# Side-chain substitutions in a minibinder against ribosomal protein bS20

The target is the bacterial small ribosomal subunit protein bS20.

Target sequence: MAHHKSAIKRIRTSEAARLRNRNNRSRMKTALKKWRDLIEEGKLEEAKLAFPKLMSHIMSLPAKGTLKKQTASRKISRLAVELQKAFASAQSQPTA

Starting binder sequence: SREKKERAKRIFRRLYREFRRYMGNKSPEEVESFEEAFDVIERLLEEADDDDDDDDDDDEDVEWGLRTFVRFFRLFADDEIVDEILKRVLQ

This is the structural model for those sequences.
């Protein structure tokens, strides 16, 4: 009977971890969409100021086992390029 | 590999000091954003050290971290200012 309690506790702990990882991925996707919406709406200064929080979100996922470290690094790098291109496009197309 | 990572951390901290001087006349929100970016990328560099995984991939992560930090700072400063700072730090 005592070893059955141990097995049950281990199963519940594994399911809790799986649910946390699913929630973390969903929260990341929502944050990414909100950030990209800022760029699409032309709110580039807001996107610039919010970018470190987005990076922090992505960087927290490898420690939780949600993403691999290299996957997080590549995603951050690509998003930084996306932001830089958006600023460059705004500067080269002034309102006239 | 460990010596390359420590050199990269020294370069990263020196870049931070030079960039931070330029941020002195920026708004509080811009300074906070810049400081948060430094903190996030500093964690990236520390995690490249502390993993017991294969070390070969860690050099790429360090280089991408430095490049990302510089790319982000170019949104605050003219490219000429950034390039001058890079020349001083990387000589």
């Amino acid at each position: 009977m005592a070893h059955h309690k141990s097995a049950i506790k281990r199963i519940r702990t594994s399911e809790a971890a799986r649910l946390r990882n699913r929630n973390n991925r969903s929260r990341m996707k929502t944050a990414l969409k909100k950030w990209r919406d800022l760029i699409e709406e032309g709110k580039l200064e807001e996107a610039k100021l919010a970018f470190p929080k987005l990076m922090s979100h992505i960087m927290s996922l490898p420690a939780k086992g949600t993403l691999k470290k290299q996957t997080a690094s590549r995603k951050i790098s690509r998003l930084a390029v996306e932001l830089q291109k958006a600023f460059a496009s705004a500067q080269s197309q002034p309102t006239a | 590999s460990r010596e390359k990572k420590e050199r990269a951390k020294r370069i990263f901290r020196r870049l931070y000091r030079e960039f931070r001087r330029y941020m002195g006349n920026k708004s509080p929100e811009e300074v906070e954003s810049f400081e948060e970016a430094f903190d996030v990328i500093e964690r990236l560099l520390e995690e490249a050290d502390d993993d017991d995984d294969d070390d070969d991939d860690d050099d790429e992560d360090v280089e991408w971290g430095l490049r990302t930090f510089v790319r982000f700072f170019r949104l605050f400063a003219d490219d000429e200012i950034v390039d001058e700072i890079l020349k001083r730090v990387l000589q």

Every structure and binding effect described here is a computational prediction, not a measurement.

## Variant 1

Q: Binder F72 lies against target K48, F51 and P52. Is F72L predicted to weaken binding?

A: Yes, it is, so the starting sequence remains the working design. Leucine keeps target F51 and reaches M55 but loses K48 and P52, suggesting that an aromatic ring spans this patch better.

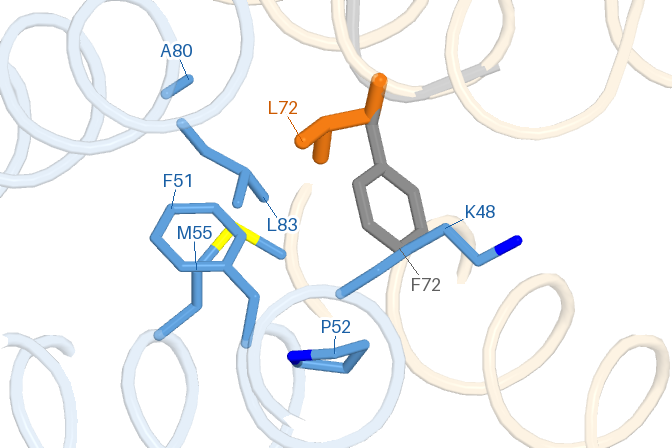
F72L (old side chain gray, new orange) with target K48, F51, P52 and M55 (blue). Here and below, any dashes link polar atoms that lie close in one sampled model; some don't hold up in repeat predictions, and the text doesn't count them.

## Variant 2

Q: Binder L75 sits among target K48, L83 and F87. How should L75G rank against the working design?

A: Far below it in predicted binding. The model cannot place this variant reliably, probably because glycine removes a hydrophobic anchor and loosens binder helix 3.

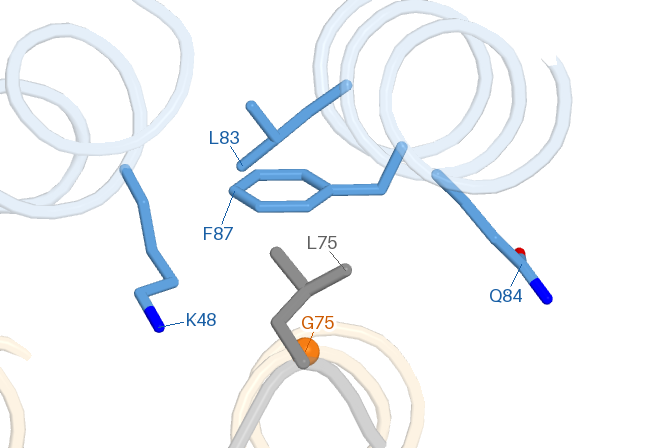
L75G with target K48, L83, Q84 and F87.

## Variant 3

Q: Binder A37 touches target P52. Is A37L expected to bind more tightly or more loosely?

A: More loosely, by prediction. Leucine keeps target P52 and adds M55, while binder I41 and W64 also gain contacts. These gains do not explain the decline, though extra bulk may disturb the fit.

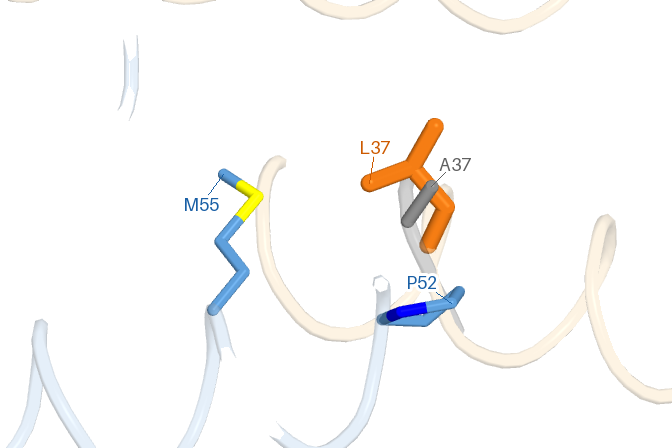
A37L with target P52 and M55.

## Variant 4

Q: Binder L44 contacts target M59, binder A48 grazes target K69, and binder G65 has no steady partner. Binder R71 lies along target A80, V81 and Q84, hydrogen-bonding to the last. Do L44M, A48L, G65L and R71N together weaken predicted binding?

A: No, they are predicted to strengthen it, and all four enter the working design. Binder M44 meets target M59 and I76, and binder L48 rests on target K69, while binder L65 and N71 make only glancing contact. Added hydrophobic packing may help, but no single substitution can be credited.

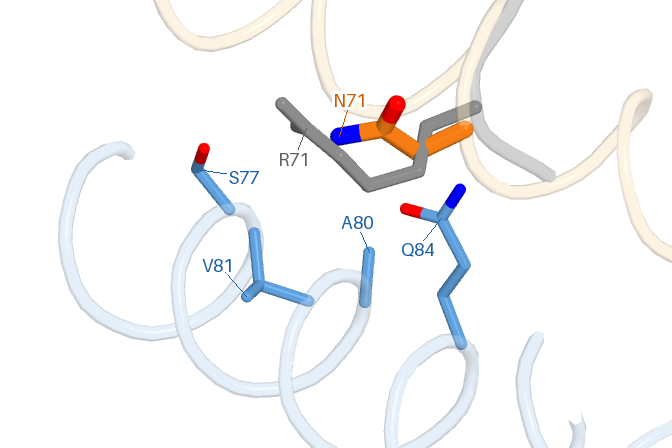
R71N with target S77, A80, V81 and Q84.

## Variant 5

Q: Binder V40 rests on target M55 and S56. Where should V40P rank against the working design?

A: Far below it in computed binding. Proline touches target M55 and M59, but binder S33 loses its hydrogen bond to target L49, and binder E36 its salt bridge to target K53. Lacking a backbone NH, proline probably distorts binder helix 2.

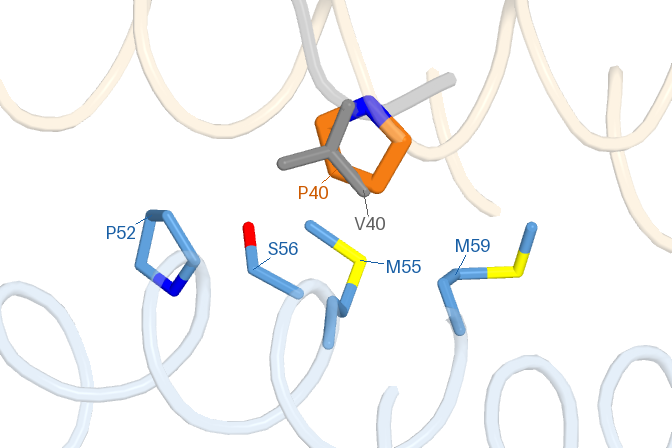
V40P with target P52, M55, S56 and M59.

## Variant 6

Q: Binder A37 touches target P52, binder R43 and D57 hydrogen-bond to target S56 and Q70 respectively, and binder L75 contacts target K48, L83, Q84 and F87. With A37Q, R43Y, D57H and L75F, is modelled binding tighter or looser?

A: Much looser in the model, which finds no dependable pose. Crowding at binder position 37 or 75 and lost hydrogen bonds are plausible causes that cannot be separated here.

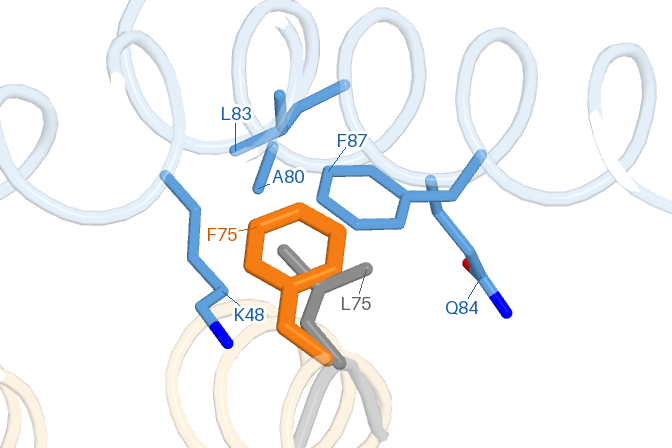
L75F overlaid on the working design's pose, with target K48, L83, Q84 and F87.

## Variant 7

Q: Binder F72 still contacts target K48, F51 and P52. Does F72Y weaken predicted binding?

A: No, predicted binding strengthens, and Y72 joins the working design. Tyrosine retains those contacts, reaches target L83 and hydrogen-bonds to the backbone of target K48. Its hydroxyl apparently adds a polar anchor without sacrificing the ring's fit.

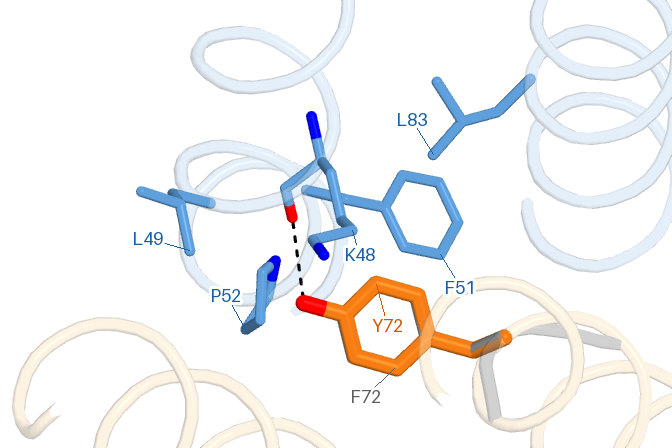
F72Y with target K48, F51, P52 and L83.

## Variant 8

Q: Binder W64 covers target S73, R74 and S77. How should W64D rank against the working design?

A: About level in predicted binding, so W64 stays. Aspartate keeps target S73 and S77 but loses R74, suggesting that the large ring is dispensable on this polar surface.

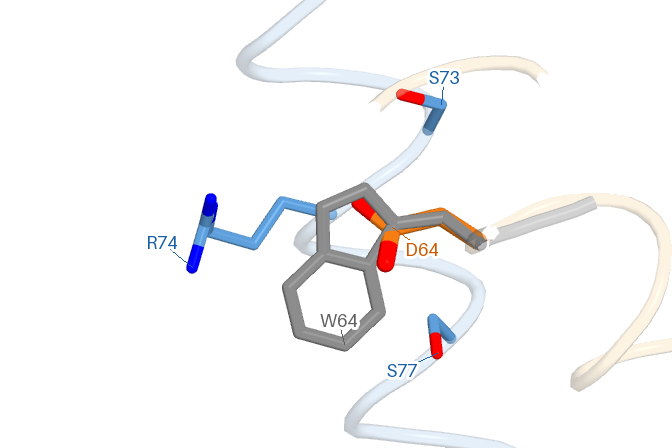
W64D with target S73, R74 and S77.

## Variant 9

Q: Binder E36 touches target P52 and salt-bridges to K53. Binder T68 contacts target F51 and I76 and hydrogen-bonds to the S77 backbone. Binder R67 and R74 skim target S77 and Q84 respectively. Do E36D, R67Q, T68V and R74Y tighten or loosen computed binding?

A: Computed binding is far looser. The salt bridge and hydrogen bond both disappear, as does binder position 68's contact with target F51. Aspartate's shorter reach and valine's missing hydroxyl are likely contributors, though neither is tested alone.

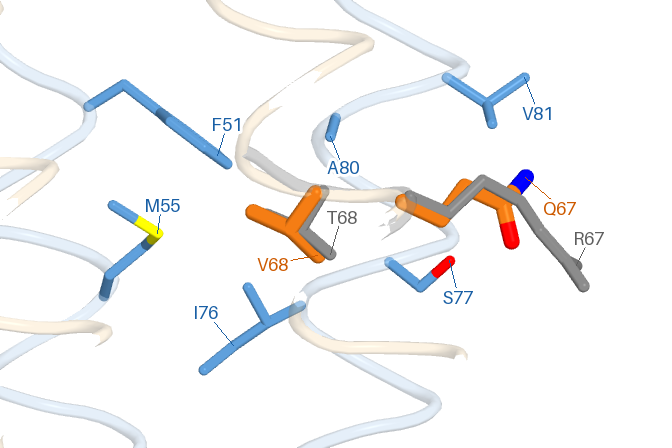
T68V and R67Q with target F51, I76 and S77.

## Variant 10

Q: Binder D61 lies against target Q70 and S73. Is D61S expected to weaken binding?

A: No, it is expected to strengthen it, and S61 is carried forward. Serine only brushes target K69, Q70 and S73, so these contacts offer little explanation. It may avoid the cost of partly burying a charge.

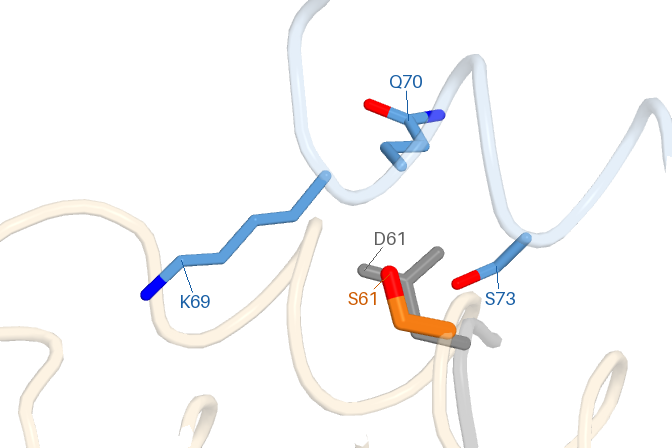
D61S with target K69, Q70 and S73.

## Variant 11

Q: Binder I41 touches target M55, binder M44 now meets target M59 and K69, binder E60 hydrogen-bonds to target Q70, and binder L65 contacts target S73. Where should a variant with I41L, M44A, E60Q and L65G rank?

A: Below the working design in predicted binding. Binder L41 keeps its partner, but A44 makes little contact, Q60 and G65 disengage, and T68 loses its hydrogen bond. Lost contacts or a more flexible helix could be responsible.

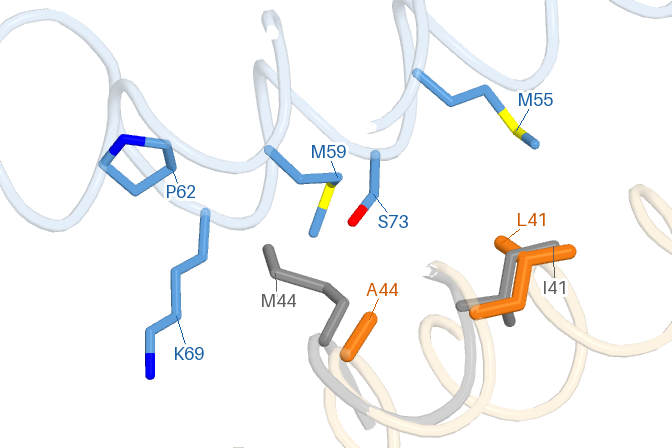
M44A and I41L with target M55, M59 and K69.

## Variant 12

Q: Binder T68 contacts target F51 and I76 and hydrogen-bonds to the S77 backbone. Is T68L predicted to bind more tightly or more loosely?

A: More loosely, the model predicts. Leucine meets target M55 and I76 but cannot form that hydrogen bond. Together with the variant containing T68V, this suggests that the hydroxyl matters.

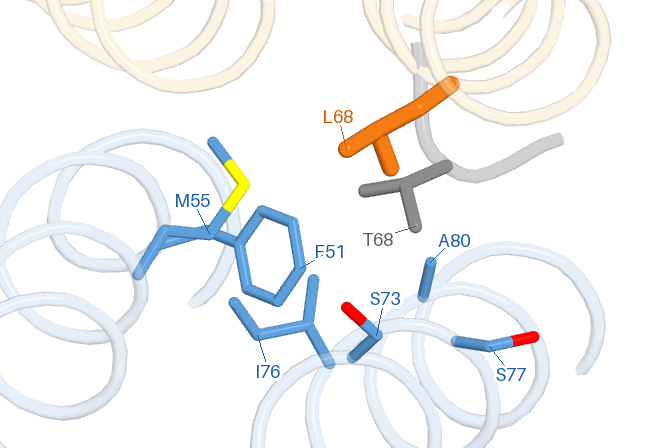
T68L with target F51, M55, I76 and S77.

## Variant 13

Q: Binder K9, in helix 1, makes no lasting target contact. Does K9L weaken modelled binding?

A: No, modelled binding looks unaffected, and K9 stays. Leucine finds no partner either, presumably because this position lies away from the interface.

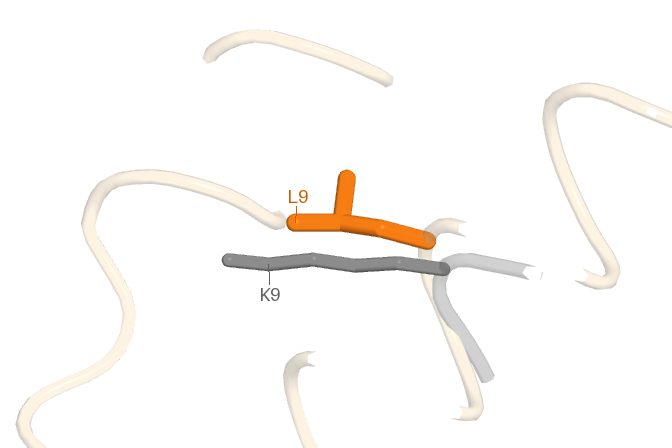
K9L, with no target residue near enough to draw.

## Variant 14

Q: Binder M44 lies against target M59 and K69. How should M44G rank against the working design?

A: Above it in predicted binding, so G44 is adopted. Glycine only grazes target M59, and binder I41 loses target M55. The contacts do not explain the gain, though removing bulk might let the helices settle better.

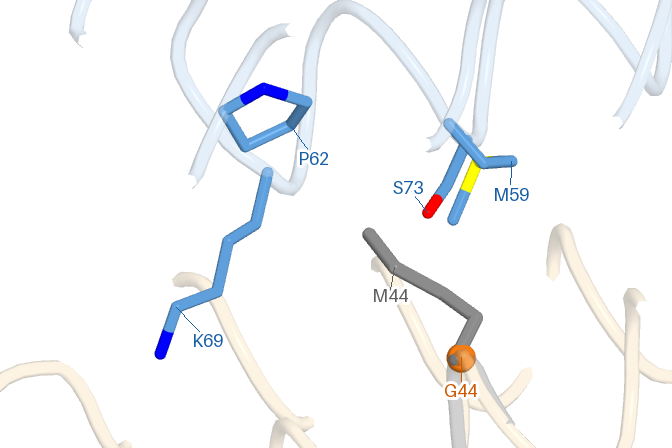
M44G with target M59, P62, K69 and S73.

## Variant 15

Q: Binder L75 nestles among target K48, L83, Q84 and F87. Is L75I expected to bind more tightly or more loosely?

A: Neither; it is predicted to bind about as well, and L75 stays. Isoleucine keeps the same partners, so a similarly sized aliphatic side chain seems sufficient.

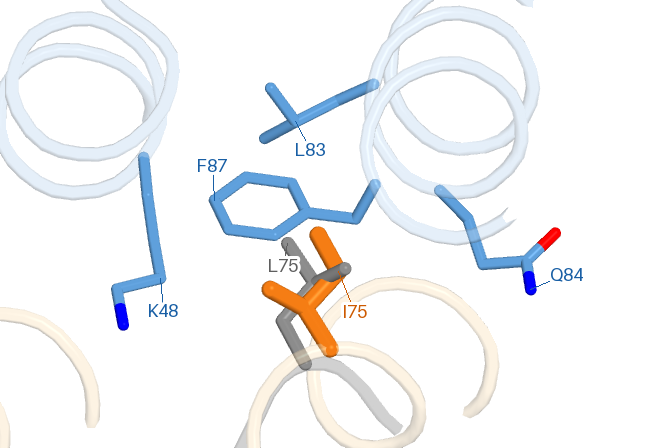
L75I with target K48, L83, Q84 and F87.

## Variant 16

Q: Binder E30 leans on and salt-bridges to target K48, near the like-charged target E45. Does E30D weaken predicted binding?

A: No, predicted binding is about the same, and E30 stays. Aspartate remains near target E45 and keeps the salt bridge without the packing, suggesting that the packing contributes little.

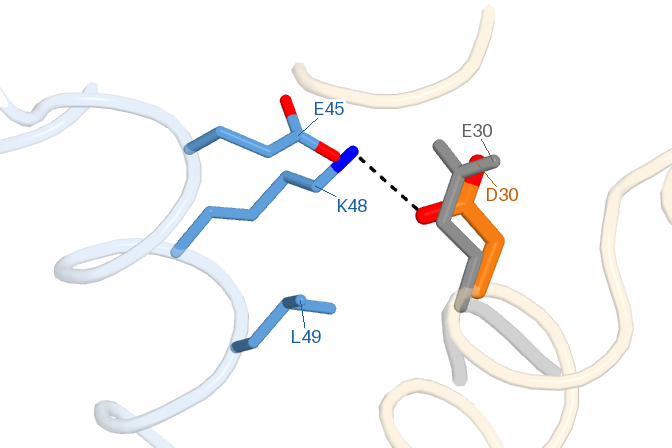
E30D with target E45, K48 and L49.

## The final design and what the target wants

The best design is variant 14, predicted to bind far better than the start. Relative to that start, it carries L44G, A48L, D61S, G65L, R71N and F72Y.

Final binder sequence: SREKKERAKRIFRRLYREFRRYMGNKSPEEVESFEEAFDVIERGLEELDDDDDDDDDDDESVEWLLRTFVNYFRLFADDEIVDEILKRVLQ

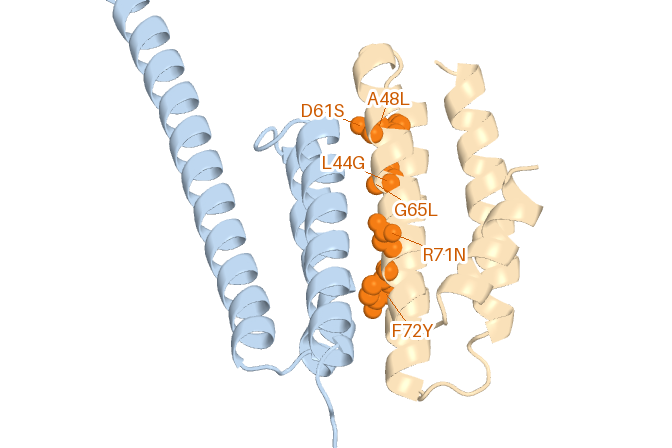
The final complex, with the target pale blue, the binder pale orange and side chains that differ from the start as orange spheres.

On binder helix 3, the predictions favor tyrosine at 72, covering target F51 and P52 while hydrogen-bonding to the K48 backbone. They favor leucine or isoleucine at binder 75 against target L83 and F87, threonine at binder 68 to bond with the target S77 backbone, and serine over aspartate at binder 61, which in the final model hydrogen-bonds to the target Q70 backbone.

On binder helix 2, they favor a small alanine at 37 against target P52, valine at 40 against target M55, and glycine over methionine at 44. Acidic residues at binder 30 and 36 pair with target K48 and K53. The binder's leucines at 48 and 65 add packing, though their individual value is untested.

The predictions argue against proline at binder position 40, glycine at 75, and leucine at 37, 68 or 72. Extra contacts alone do not ensure better predicted binding.